Nanobody variants against an alphaproteobacterial cold-shock protein

The nanobody covered a largely nonpolar loop and helix near the C-terminus of a cold-shock protein from Alphaproteobacteria, together with a nearby loop and a patch of acidic strand residues. All structures and binding effects here were computed, and would need confirming by experiment.

Target sequence: MYGKITKFRPDLGYGVISAENGRKYRFAKGQILNSADPLIGEGVDFELVASRPAQIIMMAGSPWTAFGGAR

Starting nanobody: EVQLVESGGGVVQPGGSLRLSCAASGFTLRYYFMYWYRQAAGIERELIASIFHRGSTKYVDSVKGRFTISRDNSENTMYLQMNSLRAEDTGLYYCARLKENTHTLDLRNFYWGQGTLVTVSS

Computed backbone of the complex, before any changes:
Amino acid sequence: MYGKITKFRPDLGYGVISAENGRKYRFAKGQILNSADPLIGEGVDFELVASRPAQIIMMAGSPWTAFGGAR
Amino acid sequence: EVQLVESGGGVVQPGGSLRLSCAASGFTLRYYFMYWYRQAAGIERELIASIFHRGSTKYVDSVKGRFTISRDNSENTMYLQMNSLRAEDTGLYYCARLKENTHTLDLRNFYWGQGTLVTVSS
Repeated sequence: MYGKITKFRPDLGYGVISAENGRKYRFAKGQILNSADPLIGEGVDFELVASRPAQIIMMAGSPWTAFGGAR
Repeated sequence: EVQLVESGGGVVQPGGSLRLSCAASGFTLRYYFMYWYRQAAGIERELIASIFHRGSTKYVDSVKGRFTISRDNSENTMYLQMNSLRAEDTGLYYCARLKENTHTLDLRNFYWGQGTLVTVSS
């Protein structure tokens, strides 16, 4: 499932994902698997486990971004 | 410490095949987007292929259908199978991963291996 980070509190280590299904999910920085800091406006890929985000991957530099849609 | 080590380069004739390896250490390869770049003499490194953290792949048109990325997550290693090689494929081949907290594909934003040389000549 894809979404974007729309809020993040660096001092508190949590934020909000606004997902492609139109819903918002709270996440903790420690749930990010690829060691990237959350950045507001950046895409994420994640799973829902018990209605909570899990397996969060920051999408910066993704294959889709790398090829610019055309490459 | 993040390290990438390419291997498997060599000299082949046009139409030949090579399989490159990228051994990764210091991180879990399957959580990251991974990339193959190549560099011909006198040109900047160019992106040729990538693998998504979920395993899907993308290729530039010049290699699509001839090159295949794969990986072995138990060995923490990525591969590039290169078939139907052409003289224009000659160059140094690098595997790459983006550095932490980077959001663009500027060449300065990657961890690089040392490269492995592929020479396609008759």

In the starting model, binder Phe33 and Phe52 lay along the target segment from Ile57 to Trp64, while framework residues Leu47 and Val60 met target Phe67. Binder His53 and Arg54 faced target Asp45.

The change p.Arg108Glu, in CDR3, left predicted binding about the same. Neither side chain held a steady contact with the target, which probably explains why reversing the charge mattered so little. The starting design remained the current lead.

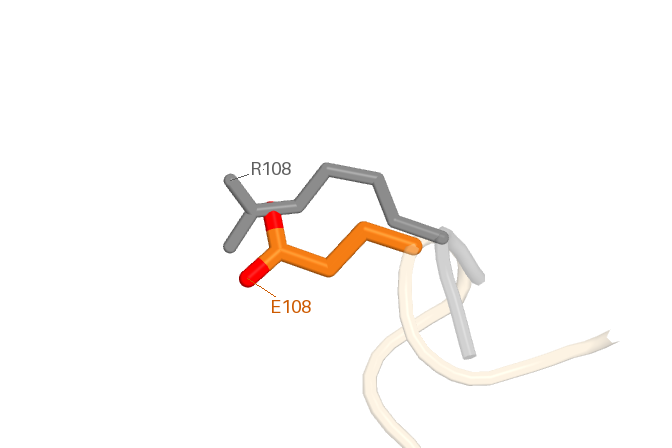
Close-up of p.Arg108Glu, with the old side chain gray and the new one orange; target residues, blue in close-ups, are too distant to appear here. Each close-up shows one of several predicted models, with close polar atoms joined by dashes; the text counts only contacts that most of the models share.

Also in CDR3, p.Asn101Val gave a predicted gain. Asparagine had hydrogen-bonded to target Asp37, whereas valine rested against target Asn34, Ser35 and Ala60. Binder Thr102 gained a backbone-to-backbone hydrogen bond with target Gly61, and binder His103 a bond to target Glu42, although polar links to target Ser35 and Glu47 were lost. The benefit may therefore have come from the loop resettling as well as from valine itself. This variant became the current lead.

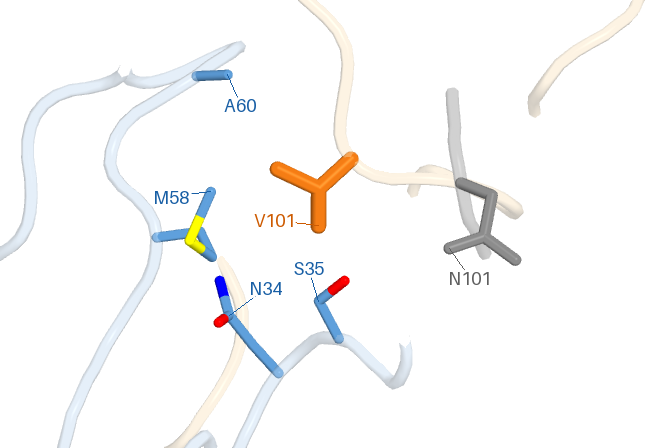
The change p.Asn101Val with target Asn34, Ser35, Met58 and Ala60, the old binder laid onto the new pose.

With p.His53Gly in CDR2, the nanobody was predicted to bind far worse. Histidine had hydrogen-bonded to target Asp45 while its ring lay against Ile57 and Met59, suiting a spot where acidic and nonpolar surfaces meet. Glycine has no side chain for either job, and the variant could not be placed reliably on the target.

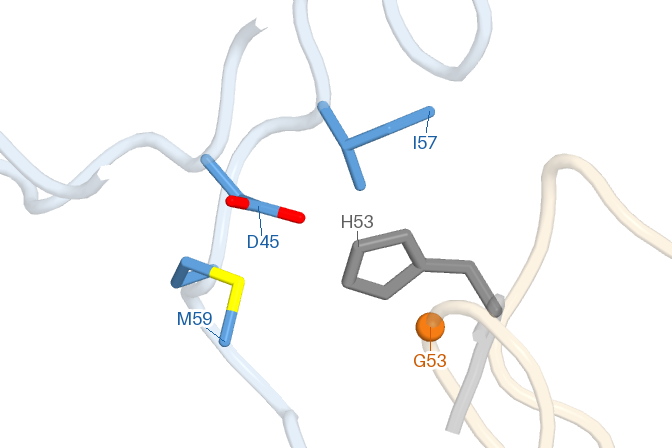
The p.His53Gly variant laid onto the earlier pose, with target Asp45, Ile57 and Met59.

The CDR3 change p.His103Asn was predicted to improve binding. Histidine had engaged only target Glu42. Asparagine kept a hydrogen bond there, added others to target Thr65 and the Gly61 backbone, and nestled against Ala60 and Thr65. Its compact amide, both donor and acceptor, seemed well matched to this cluster of polar groups. The change joined Val101 in the current lead.

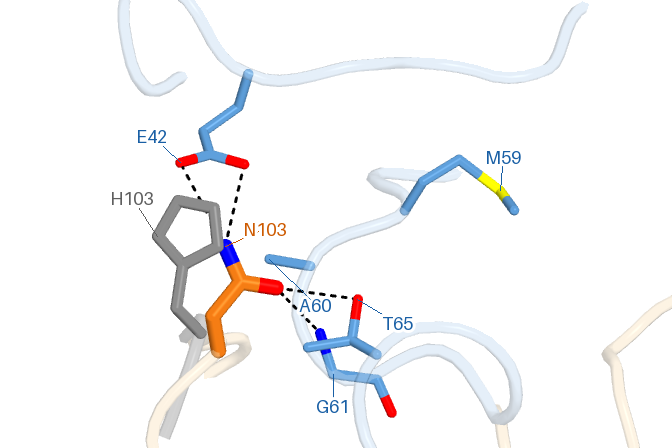
The change p.His103Asn among target Glu42, Ala60, Gly61 and Thr65.

A large predicted loss followed p.Leu98Tyr in CDR3. Leucine had only grazed target Gly61, and the tyrosine variant gave no dependable model of the complex. There may have been too little room for an aromatic ring, but the contacts did not establish a cause.

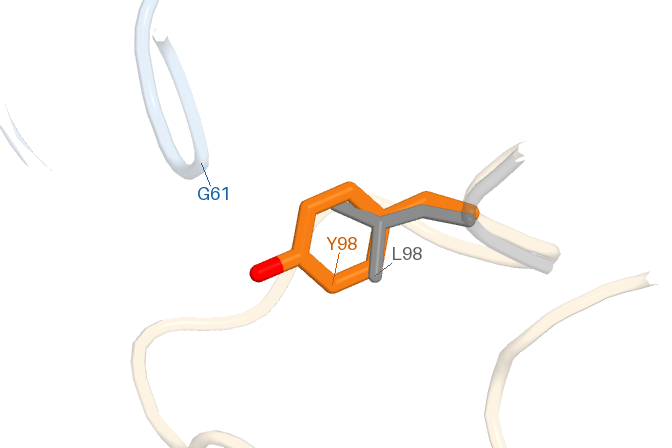
The p.Leu98Tyr variant laid onto the earlier pose, beside target Gly61.

In CDR1, p.Tyr35Leu was predicted to impair binding severely. Tyrosine had formed a hydrogen bond with the backbone of target Gly61. Leucine is shorter and has no polar tip, a plausible reason why no convincing binding position emerged.

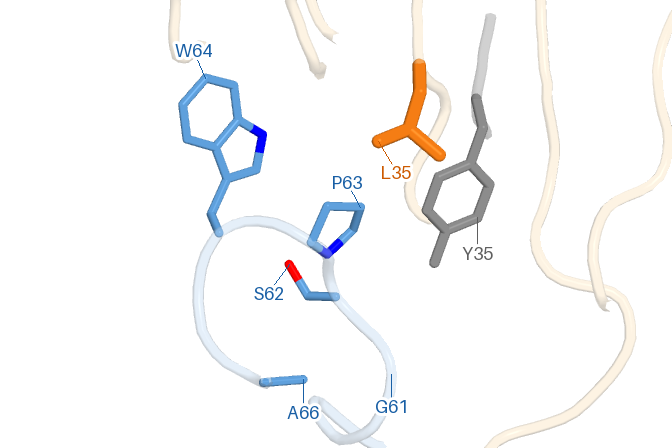
The change p.Tyr35Leu near target Gly61, Ser62, Pro63, Trp64 and Ala66.

The variant p.Asn103Arg was predicted to bind worse. Arginine made a salt bridge with target Glu42 but gave up the hydrogen bonds to Thr65 and Gly61. Both histidine and arginine thus reached only Glu42 and fell short of asparagine, suggesting that several well-placed bonds were worth more here than a charge pair. The current lead kept Asn103.

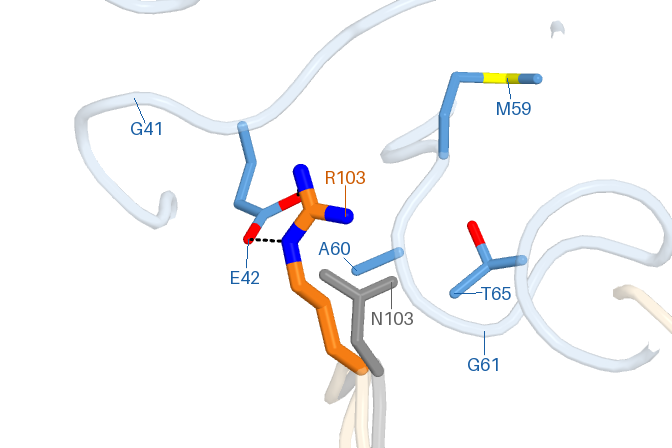
The change p.Asn103Arg with target Glu42, Ala60, Gly61 and Thr65.

At the next CDR3 position, p.Thr104Asp brought a predicted gain. Neither residue touched the target steadily. Elsewhere, binder Leu98 settled against target Gly61 and binder Val101 against target Met58, while binder Ser50 lost contact with target Phe67. An indirect effect on loop shape was possible, though the contacts left the reason open. Asp104 was carried forward with Val101 and Asn103.

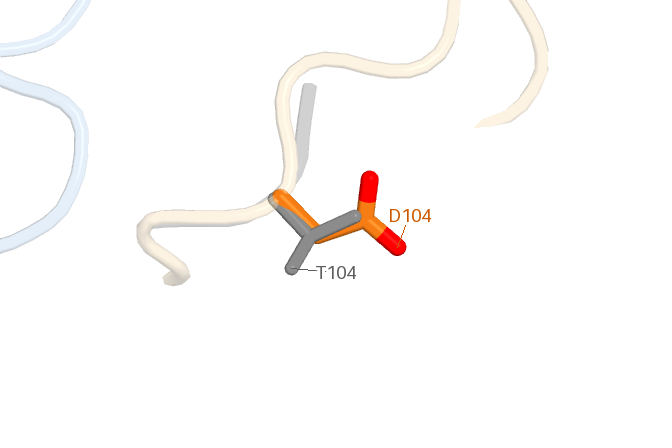
The change p.Thr104Asp, with no target residue near enough to draw.

Adding a hydroxyl in CDR1 through p.Phe33Tyr produced a predicted loss. The ring still lay along target Gly61 to Pro63, but exchanged Ile57 and Met59 for Ala60, and binder Phe52 came away from target Pro63 and Trp64. The more polar ring apparently disturbed the nonpolar packing around it.

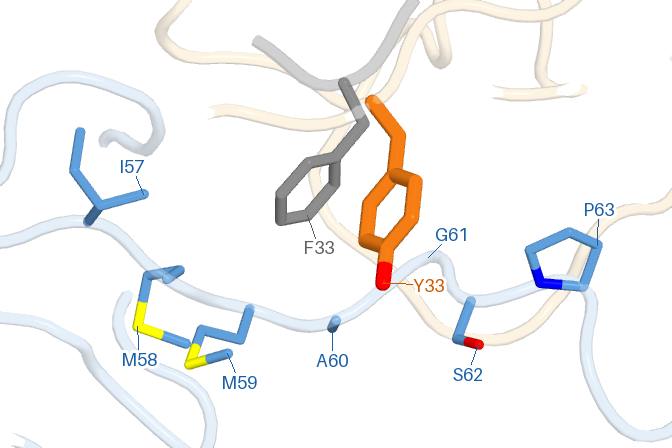
The change p.Phe33Tyr against the target segment from Ile57 to Pro63.

The nanobody carrying p.Tyr35Arg was predicted to bind much worse. Arginine preserved the hydrogen bond to the target Gly61 backbone, yet binder Leu47 lost target Ala66 and binder Asn103 lost target Thr65. Taken with the leucine result, this suggested that the bond alone was insufficient and that tyrosine's shape also mattered.

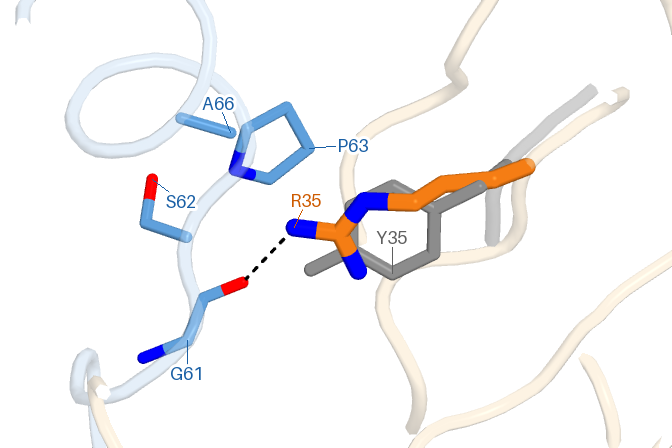
The change p.Tyr35Arg beside target Gly61, Ser62, Pro63 and Ala66.

For p.Lys58Tyr in CDR2, the predicted loss was large. Lysine had lain against target Pro63, Trp64 and Phe67, and tyrosine retained all but Trp64. Lysine's long, flexible carbon chain can fit along aromatic faces, perhaps in a way that a rigid ring could not reproduce here.

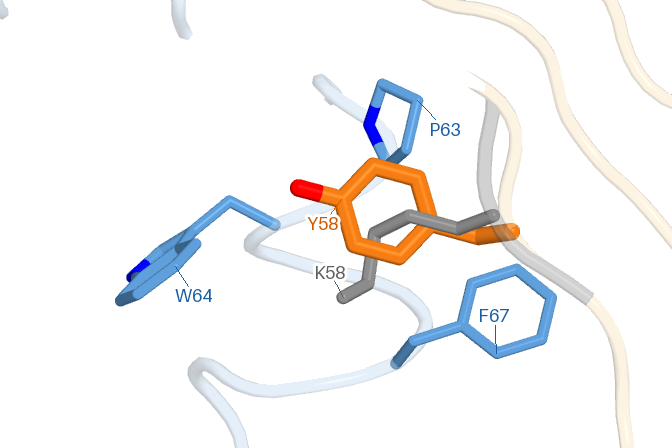
The change p.Lys58Tyr with target Pro63, Trp64 and Phe67.

The change p.Val101Phe was predicted to impair binding greatly. Phenylalanine kept valine's contacts with target Met58 and Ala60 and also reached Leu39, but binder Asn103 lost its hydrogen bond to target Glu42. The extra bulk may have bought local packing at the expense of the neighboring polar network.

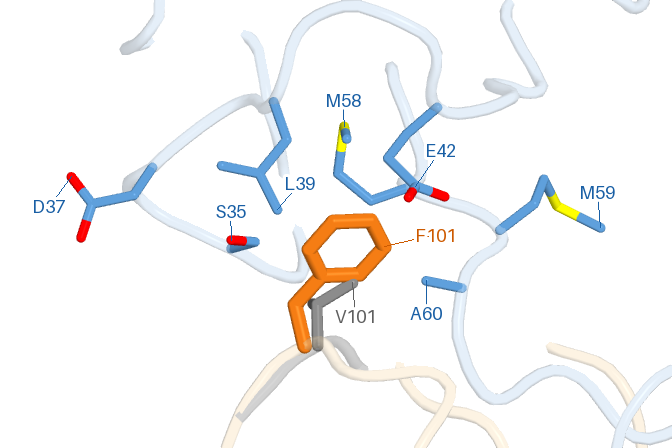
The change p.Val101Phe near target Leu39, Glu42, Met58 and Ala60.

In CDR3, p.Thr102Gly led to a large predicted loss. Threonine's backbone hydrogen bond to target Gly61 disappeared, leaving glycine just brushing Ala60, and binder Asn103 lost its links to target Glu42, Ala60 and Gly61. Since glycine has the same backbone bonding groups, threonine probably served to hold the loop in shape.

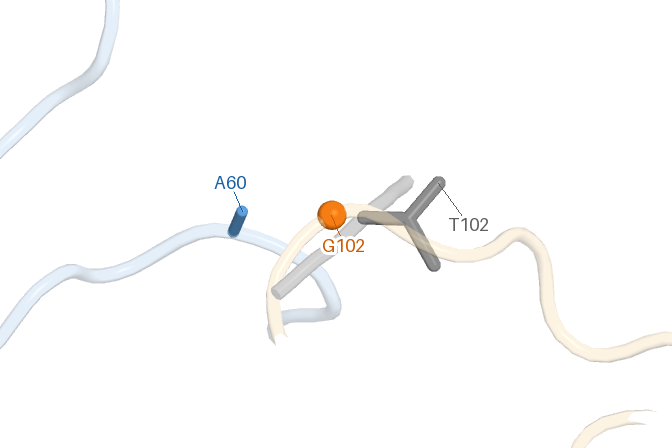
The change p.Thr102Gly next to target Ala60.

The CDR2 variant p.Ser50Trp was predicted to bind far worse. Serine had touched target Pro63, and tryptophan extended to Trp64 as well. However, binder Phe33 lost target Pro63, and binder Leu47 lost target Ala66 and Phe67, as though the large ring had wedged its neighbors off the helix.

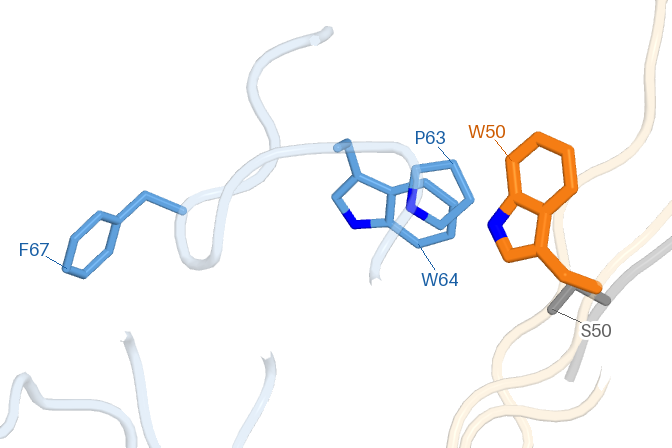
The change p.Ser50Trp with target Pro63, Trp64 and Phe67.

Removing a CDR3 side chain with p.Leu105Gly was predicted to impair binding sharply. In the current lead, leucine rested on target Thr65 and Ala66; with glycine, the arrangement of the complex was uncertain. Lost cover over the helix and a looser loop could both have contributed.

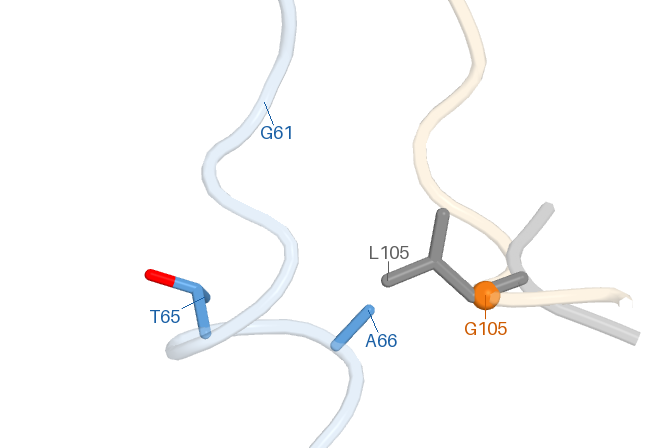
The change p.Leu105Gly near target Gly61, Thr65 and Ala66.

With p.Ser50Phe came a large predicted loss. Phenylalanine spread from target Gly61 to Trp64, well beyond serine's reach. As with tryptophan, though, binder Phe33 left target Pro63 and binder Leu47 left target Ala66 and Phe67. The shared pattern pointed to a space too tight for an aromatic side chain.

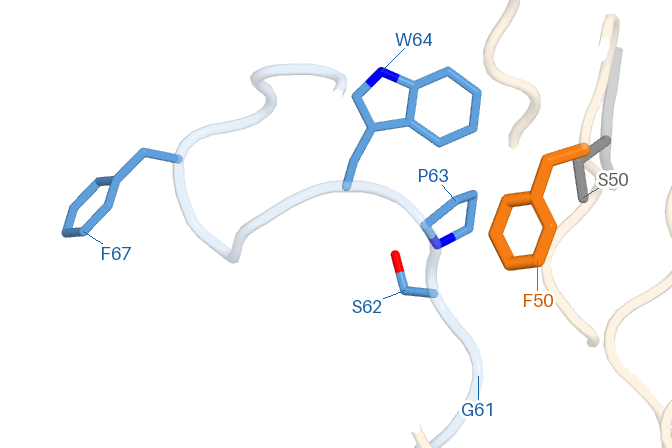
The change p.Ser50Phe beside target Gly61 to Trp64 and Phe67.

Predicted binding was essentially unchanged by p.Arg54Lys in CDR2. Both residues formed a salt bridge with target Asp45, so either positive side chain appeared adequate. The current lead retained arginine.

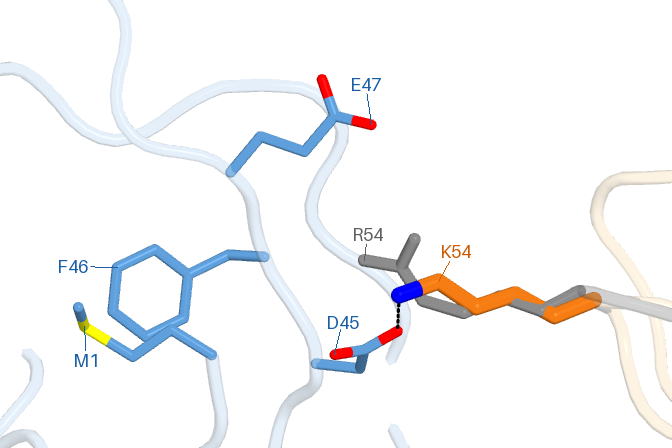
The change p.Arg54Lys with target Met1, Asp45, Phe46 and Glu47.

The variant p.Phe33Ile was predicted to bind much worse. Where phenylalanine had spanned target Ile57, Met59 and Gly61 to Pro63, isoleucine met only Gly61. The nanobody shifted, its Leu47 moving from target Ala66 and Phe67 to Pro63 and Trp64. Alongside the tyrosine result, this implied a preference for a side chain both broad and wholly nonpolar.

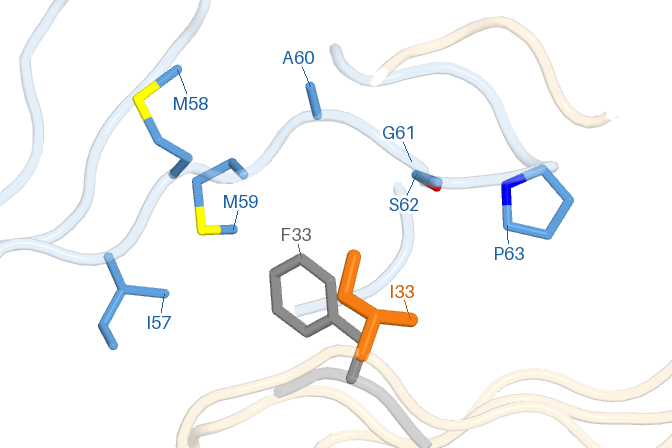
The change p.Phe33Ile against the target segment from Ile57 to Pro63.

The best design overall was p.Asn101Val/p.His103Asn/p.Thr104Asp. It was predicted to bind far better than the starting nanobody, with moderate confidence in the modelled interface.

Final nanobody: EVQLVESGGGVVQPGGSLRLSCAASGFTLRYYFMYWYRQAAGIERELIASIFHRGSTKYVDSVKGRFTISRDNSENTMYLQMNSLRAEDTGLYYCARLKEVTNDLDLRNFYWGQGTLVTVSS

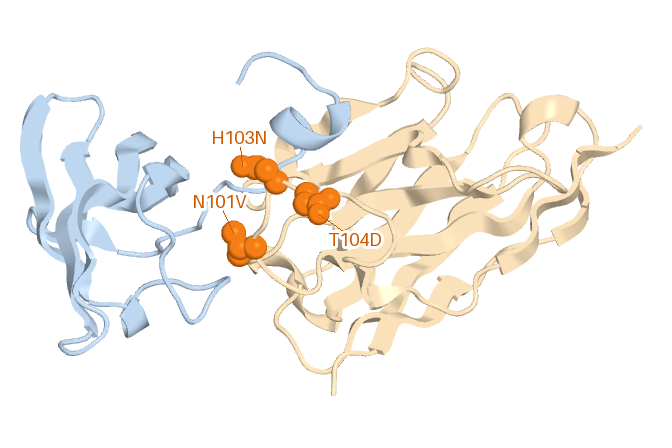
The whole final complex, with the target pale blue, the binder pale orange and the side chains that differ from the start as orange spheres.

Overall, the predictions favored a binder fitted closely along target Ile57 to Phe67. Binder Phe33, Phe52, Leu47, Lys58 and Leu105 carried much of that packing, with a plain aromatic ring preferred at 33, a long flexible chain at 58 and a nonpolar side chain at 105. The backbone of target Gly61 was held by binder Tyr35, the Thr102 backbone and a small amide at 103. Target Asp45 was met by histidine at binder position 53 and either arginine or lysine at 54. Compact valine was favored at binder position 101, and aspartate at 104 for less certain reasons. The predictions argued against aromatic bulk at binder positions 50, 58, 98 and 101, against glycine at 53, 102 and 105, and against trading Tyr35 for leucine or arginine.